# Swapping antibody residues against UPF0125 protein M622_14205

Our target was UPF0125 protein M622_14205, from Pseudomonadota, or possibly one domain of it. Its binding site combined strands and loops, and our binder was an antibody Fv.

Target: MAAAIQVEVVYALPQRQEIVTVTLPEGATVRQAVEASGLLQKFPDIELDGANKLGVFAKLSKADTVLRDRDRVEIYRPLIADPKAVRKKRADDGKLMKKGGGPVEESV

Starting binder: VH: QVQLVQSGAEVKKPGASVKVSCKASGYTFTVYGINWMRQAPGQGLEWMGWILVYDNLPTYADKFQGRVTFTLDTSISTAYMELSRLRSDDTAVYYCARDGFLLEEPQLMDIWGQGTLVTVSS VL: DVVMTQSPLSLPVTLGQPASISCRSSQSLLDSFDITELHWYLQKPGQSPQLLIYEASNRASGVPDRFSGSGSGTDFTLKISRVEAEDVGVYYCMQSVHHPRTFGQGTKLEIK

Backbone model:
Amino acid sequence: MAAAIQVEVVYALPQRQEIVTVTLPEGATVRQAVEASGLLQKFPDIELDGANKLGVFAKLSKADTVLRDRDRVEIYRPLIADPKAVRKKRADDGKLMKKGGGPVEESV
Amino acid sequence: QVQLVQSGAEVKKPGASVKVSCKASGYTFTVYGINWMRQAPGQGLEWMGWILVYDNLPTYADKFQGRVTFTLDTSISTAYMELSRLRSDDTAVYYCARDGFLLEEPQLMDIWGQGTLVTVSS
Amino acid sequence: DVVMTQSPLSLPVTLGQPASISCRSSQSLLDSFDITELHWYLQKPGQSPQLLIYEASNRASGVPDRFSGSGSGTDFTLKISRVEAEDVGVYYCMQSVHHPRTFGQGTKLEIK
Repeated sequence: MAAAIQVEVVYALPQRQEIVTVTLPEGATVRQAVEASGLLQKFPDIELDGANKLGVFAKLSKADTVLRDRDRVEIYRPLIADPKAVRKKRADDGKLMKKGGGPVEESV
Repeated sequence: QVQLVQSGAEVKKPGASVKVSCKASGYTFTVYGINWMRQAPGQGLEWMGWILVYDNLPTYADKFQGRVTFTLDTSISTAYMELSRLRSDDTAVYYCARDGFLLEEPQLMDIWGQGTLVTVSS
Repeated sequence: DVVMTQSPLSLPVTLGQPASISCRSSQSLLDSFDITELHWYLQKPGQSPQLLIYEASNRASGVPDRFSGSGSGTDFTLKISRVEAEDVGVYYCMQSVHHPRTFGQGTKLEIK
């Protein structure tokens, strides 16, 4: 007997949050929830096996993590700035005007 | 000198709101999360939720959903917690604590603010 | 919510003697990375909580080696091999696997 679960899938953008509720069979994974949400089609730059980390209720999770009913799956924006790379760029450019240590893109 | 410094104690009447600030220094504010906890007099710790700073993504414990709001002012490295429709049983010390989210470090609350006493009395 | 049950709630200990605190969870605390997300905090009188042990058995930076954590699944133990005066306070376990994050009730350690 296959039970169903309901989960939310969230993609948090700087200006808004995209939230989709999906119904999946018991034993469904984080990947399956994201794929069922339609968010990959709506936001084609999401890379599940790349720059976009995944989580459940703000805890980092693998894509193959098994979900429980009422879980909230989250797709995170990648960190733009590598702290090591930002440190090197600051040293190369000097100290005159750089806003080091933060995201490279200051759009929000 | 990593630290979180919270705003001062507050006295409120039932039905009011309170906004507690948590100012970070000594680290890159945007690459951590901020947890909020409270502790009623003589009681244990209660997790209220947290906010992912980079994503501006709050997560609330269900008990507080609809009454609490987490906000940020990243220009001054400050997180805020606002609790509305206060009741006398909201009297507590409120704490912020950072979390190492997205740094691929353990997600744990390693640095805490000093606490903010909020007293709700008629 | 995952219930975290500590015992004892009050722990008087003679200075220099060992102490042991139990924490039991209503659900497994093993996460999707096979990491046990059980953490221990100490709140000294008049202070904010401070991290002692993370992920069941790892000491946080600056924590003396007389503190150790153990356990898996749902049963966890914090041990202090020789209690010192500075160890007085309330000890909390906390789980970070399940939403919402939850704390145990606290164990008050006192020197008798």

Every effect on binding was judged from computed structures of the complex, with nothing measured. Numbering runs sequentially along each chain, and binder residues carry a VH or VL label.

At the start, VH lay against target Phe57 to Leu60 and Tyr76 to Leu79, while VL met Phe57 and Lys59 to Lys62. Each design was compared with the template, meaning the best binder so far.

## VL S32D

We first evaluated VL S32D, which was predicted to bind about as strongly as the template. In CDR-L1, serine had only grazed target Ser61, Lys62 and Thr65. Aspartate hydrogen-bonded to Thr65 and, through its backbone, to Lys62. The pose shifted, the new bonds brought no evident gain, and serine stayed.

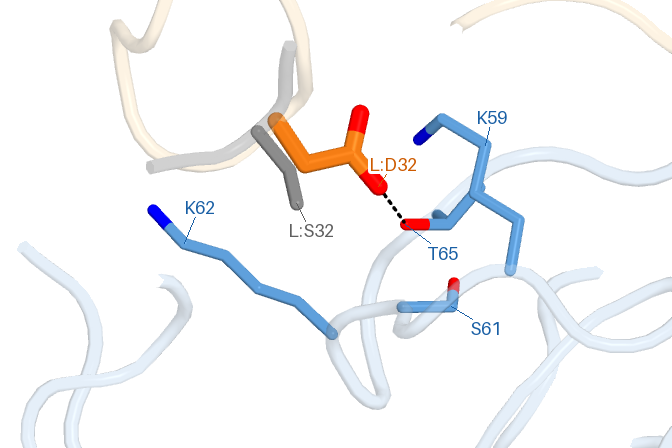
VL S32D near target Lys62 and Thr65, with the old side chain overlaid in gray, the new one orange and target residues blue. Dashes in these pictures mark polar contacts in a single prediction; the text counts only contacts that most of the models share.

## VH Y54I

Introduced into CDR-H2, VH Y54I compromised predicted affinity. Tyrosine had rested against target Arg77 and Leu79 and hydrogen-bonded to the Pro78 backbone. Isoleucine preserved only the Leu79 contact and a main-chain bond to Arg77. A branched side chain presumably covered the arginine less well than a flat ring, and tyrosine stayed.

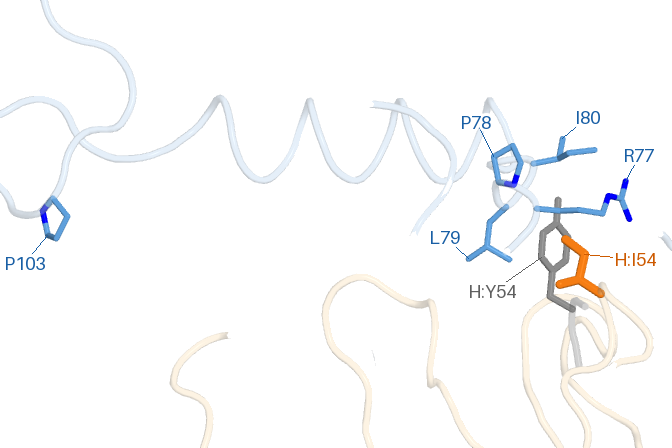
VH Y54I with target Arg77, Pro78 and Leu79.

## VH D55Y

Next door, VH D55Y probably made a better binder, by the prediction. Aspartate had touched only target Ala12. Tyrosine also reached Tyr76 and Arg77 and hydrogen-bonded to the Arg77 backbone, suggesting that a large ring with a polar tip suited this patch. This design became the template.

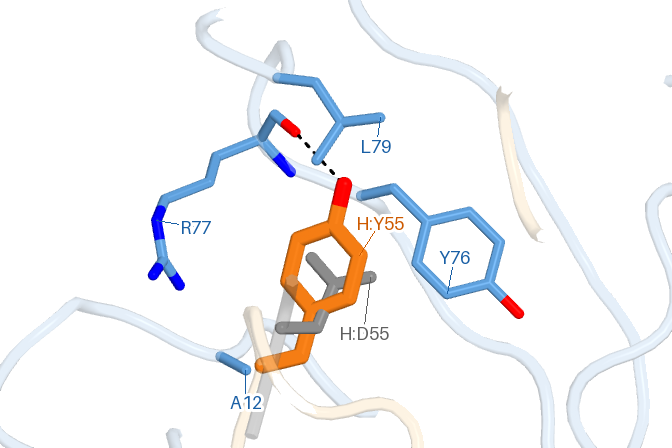
VH D55Y with target Ala12, Tyr76 and Arg77.

## VH T59Q

We evaluated VH T59Q, and its modelled binding was far weaker than the template's. Both CDR-H2 side chains leaned on target Phe57, but glutamine traded threonine's hydrogen bond to Arg72 for one to Glu74, and the pose moved. The lost bond or the extra length may have been responsible, and threonine stayed.

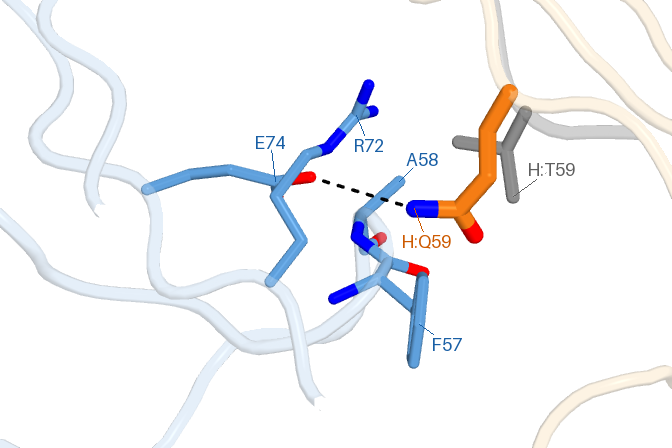
VH T59Q with target Phe57, Arg72 and Glu74.

## VH V31D

Our computed verdict on VH V31D was a probably neutral change. In CDR-H1, valine had scarcely reached target Leu79, whereas aspartate formed a salt bridge with Lys89. Such a pair may barely repay the cost of shedding water, and the swap was not kept.

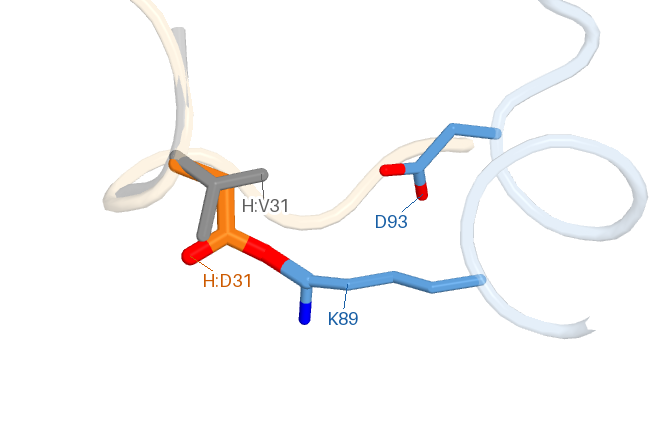
VH V31D, old binder overlaid on the new pose, with target Lys89 and Asp93.

## VH Y55L

Placed in the template, VH Y55L lowered expected affinity. Leucine still touched target Ala12 and Tyr76, but lost both the packing and the hydrogen bond with Arg77. Hydrophobic bulk alone was apparently insufficient here, so tyrosine remained.

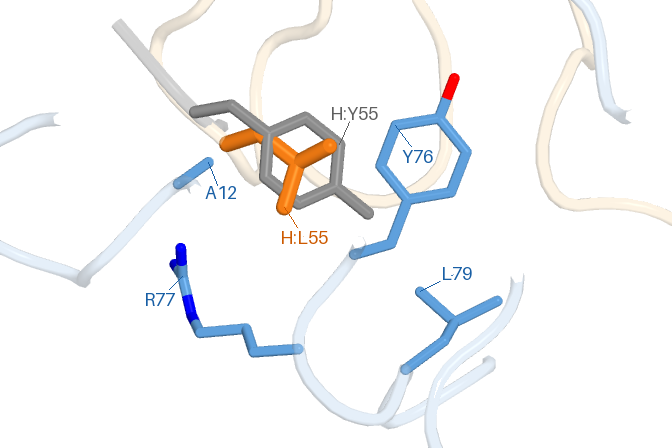
VH Y55L with target Ala12, Tyr76 and Arg77.

## VL E37D

The design with VL E37D was predicted to bind more strongly, and it became the template. Both acids formed a salt bridge from CDR-L1 to target Lys59. With the shorter aspartate, however, the pose shifted, and VL Ser32 settled against target Lys62 and hydrogen-bonded to its backbone. The benefit may therefore have come from how the whole loop sat.

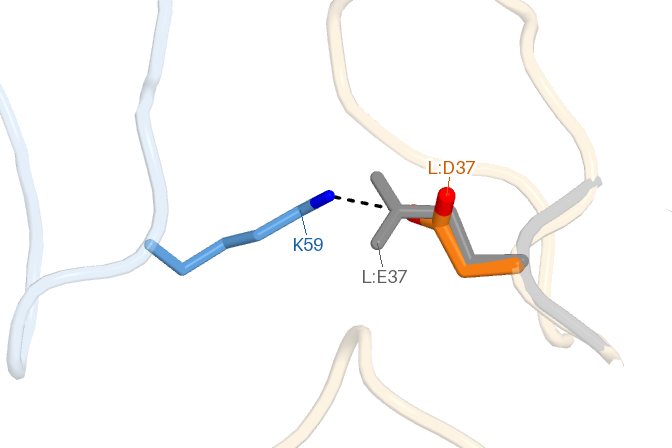
VL E37D, old binder overlaid on the new pose, with target Lys59.

## VH Y32W

Introduced into CDR-H1, VH Y32W conserved predicted affinity. Neither ring made lasting contact with the target, so the larger one seemingly had nothing to add. The template stood.

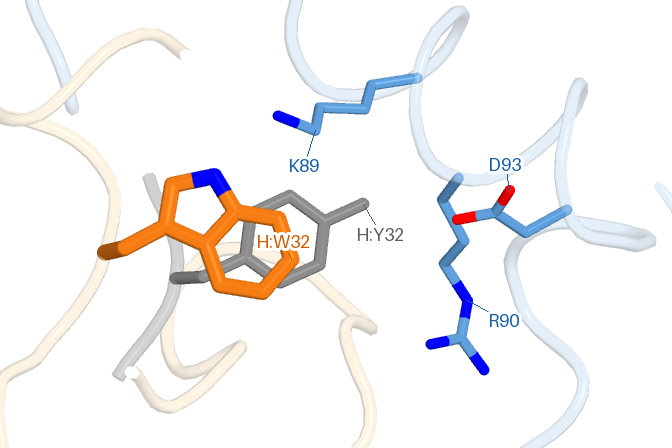
VH Y32W with target Lys89, Arg90 and Asp93.

## VH Y54F

VH Y54F was computed to be probably neutral. Removing the hydroxyl cost a hydrogen bond to the target backbone, by now at Ile80. Phenylalanine still lay against Arg77 and Leu79 and kept the main-chain bond to Arg77. Set beside isoleucine, this suggested that the ring mattered more than the hydroxyl. Tyrosine was retained.

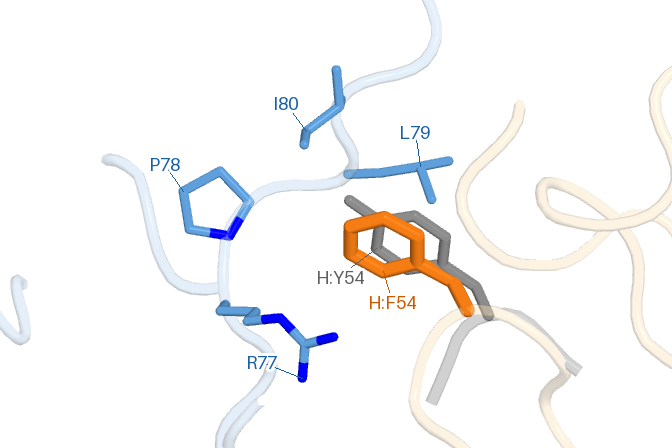
VH Y54F with target Arg77, Leu79 and Ile80.

## VH L103I

We evaluated VH L103I, and modelled binding roughly matched the template's. In CDR-H3, leucine had brushed target Leu79 and Val86, while isoleucine brushed only Leu79. Elsewhere, VH Phe101 met target Ala58 and VH Glu104 paired with target Lys53, without apparent benefit. Leucine stayed.

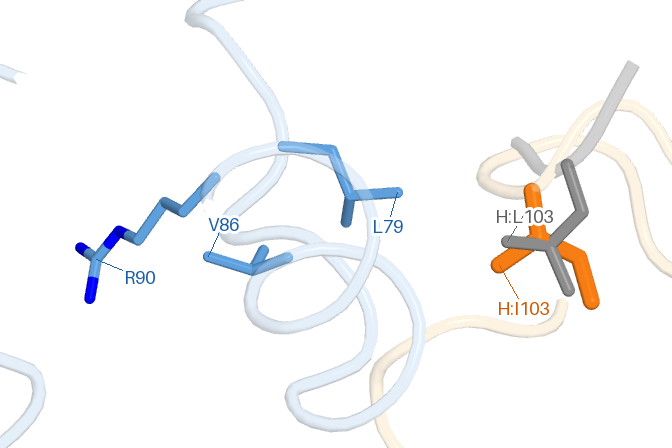
VH L103I with target Leu79 and Val86.

## VH L108G

Introduced into CDR-H3, VH L108G improved predicted affinity and was carried forward. Leucine had no consistent target partner, and glycine only skimmed target Lys99, so direct contacts did not explain the gain. The pose did shift, and perhaps less bulk or a freer backbone let the loop fit better.

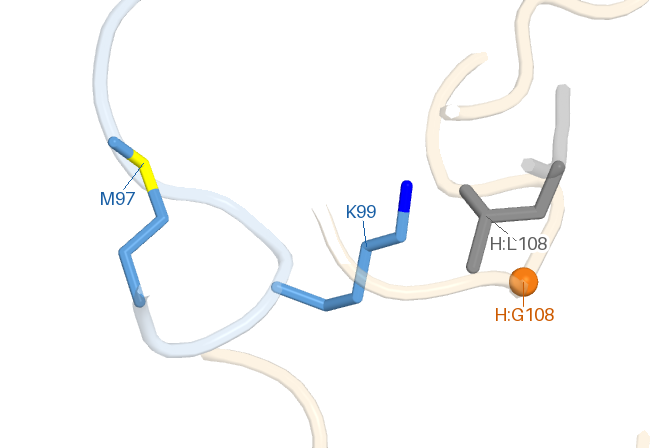
VH L108G with target Met97 and Lys99.

## VL D37L

The prediction for VL D37L was probably no real change. Leucine gave up the salt bridge but still lay along target Lys59. VH Leu102 gained contacts with target Leu60 and Tyr76, and the bond between VL Ser32 and target Lys62 rearranged. Packing may have compensated for the missing charge, but the template kept aspartate.

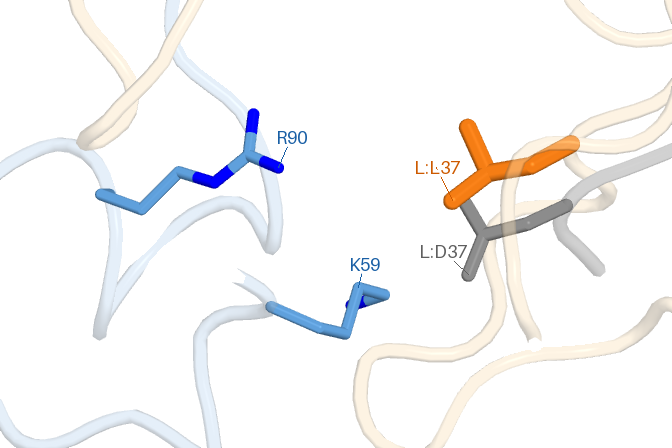
VL D37L with target Lys59 and Arg90.

## VH E104D

With VH E104D, the binder was expected to hold about as strongly as the template. In CDR-H3, glutamate had lacked a stable contact, and aspartate hardly reached target Arg90. Although VH Leu103 picked up target Leu79, the acid itself seemed peripheral, and the swap was dropped.

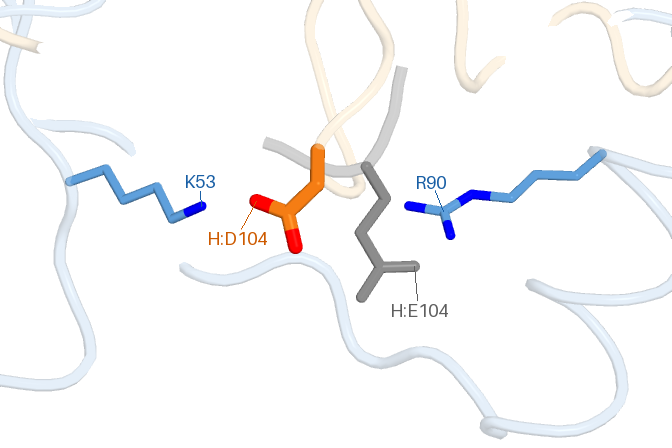
VH E104D, old binder overlaid on the new pose, with target Lys53 and Arg90.

## VH L103H

Placed in the same loop, VH L103H left computed affinity about level. Leucine had by now rested on target Leu60, and histidine met Leu79 instead. VH Phe101 gained target Ala58, but VH Glu105 approached the similarly charged target Asp93. These effects may have cancelled, and leucine remained.

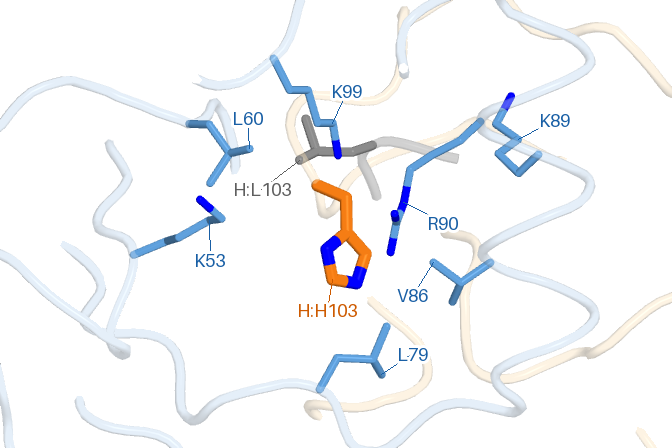
VH L103H with target Leu60 and Leu79.

## VH T59M

VH T59M probably made a worse binder, according to the prediction. Methionine touched target Phe57 and added Ala58, but lost the hydrogen bond to Arg72. As with glutamine, a longer side chain seemed a poor exchange for that bond, and threonine stayed.

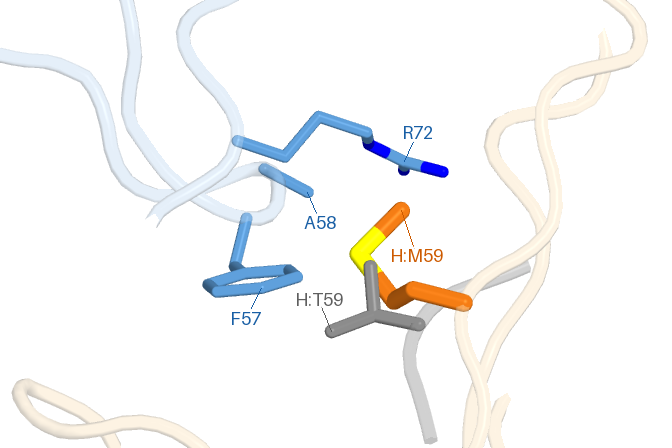
VH T59M with target Phe57, Ala58 and Arg72.

## VL A60Q

We evaluated VL A60Q, which was predicted to bind much like the template. In CDR-L2, alanine had just grazed target Lys99, while glutamine lay against it. That fuller contact apparently added little, and the swap was not kept.

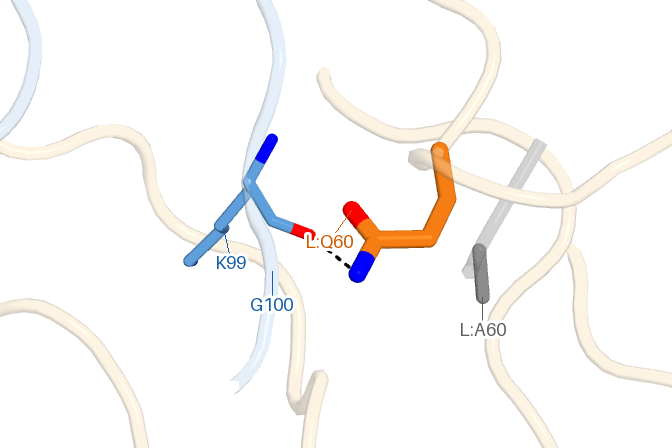
VL A60Q with target Lys99 and Gly100.

## What the predictions favored

The best design carried VH D55Y/L108G and VL E37D. It was predicted to bind far better than the start, with a confidently modelled interface.

Final binder: VH: QVQLVQSGAEVKKPGASVKVSCKASGYTFTVYGINWMRQAPGQGLEWMGWILVYYNLPTYADKFQGRVTFTLDTSISTAYMELSRLRSDDTAVYYCARDGFLLEEPQGMDIWGQGTLVTVSS VL: DVVMTQSPLSLPVTLGQPASISCRSSQSLLDSFDITDLHWYLQKPGQSPQLLIYEASNRASGVPDRFSGSGSGTDFTLKISRVEAEDVGVYYCMQSVHHPRTFGQGTKLEIK

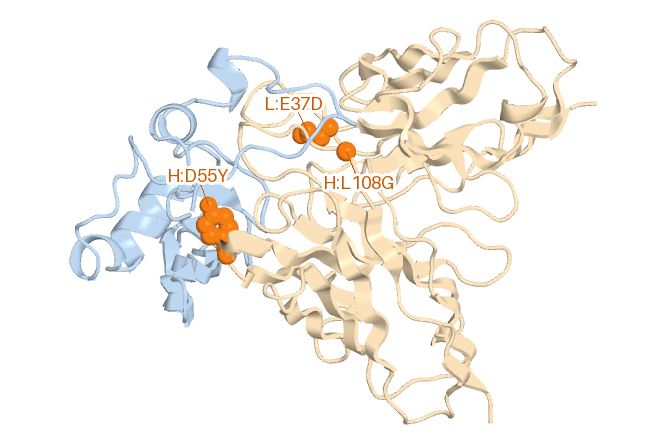
The final complex, with the target pale blue, the binder pale orange and side chains differing from the start as orange spheres.

So what did this target want? In CDR-H2, the predictions favored an aromatic ring at VH 54 against target Arg77 and Leu79, and tyrosine at VH 55 across Ala12, Tyr76 and Arg77. At VH 59, they preferred threonine, touching target Phe57 and bonding to Arg72.

Around target Lys59 to Lys62, the favored design used VL Asp31, Ser32 and Phe33, with aspartate preferred to glutamate at VL 37, where leucine served about equally. Glycine was favored at VH 108, in a complex where VH Pro106, VH Asp110 and VL Tyr54 gathered around target Lys99.

The predictions argued against aliphatic replacements for the rings at VH 54 and 55, and against long side chains at VH 59. Extra contacts at lightly engaged positions earned little.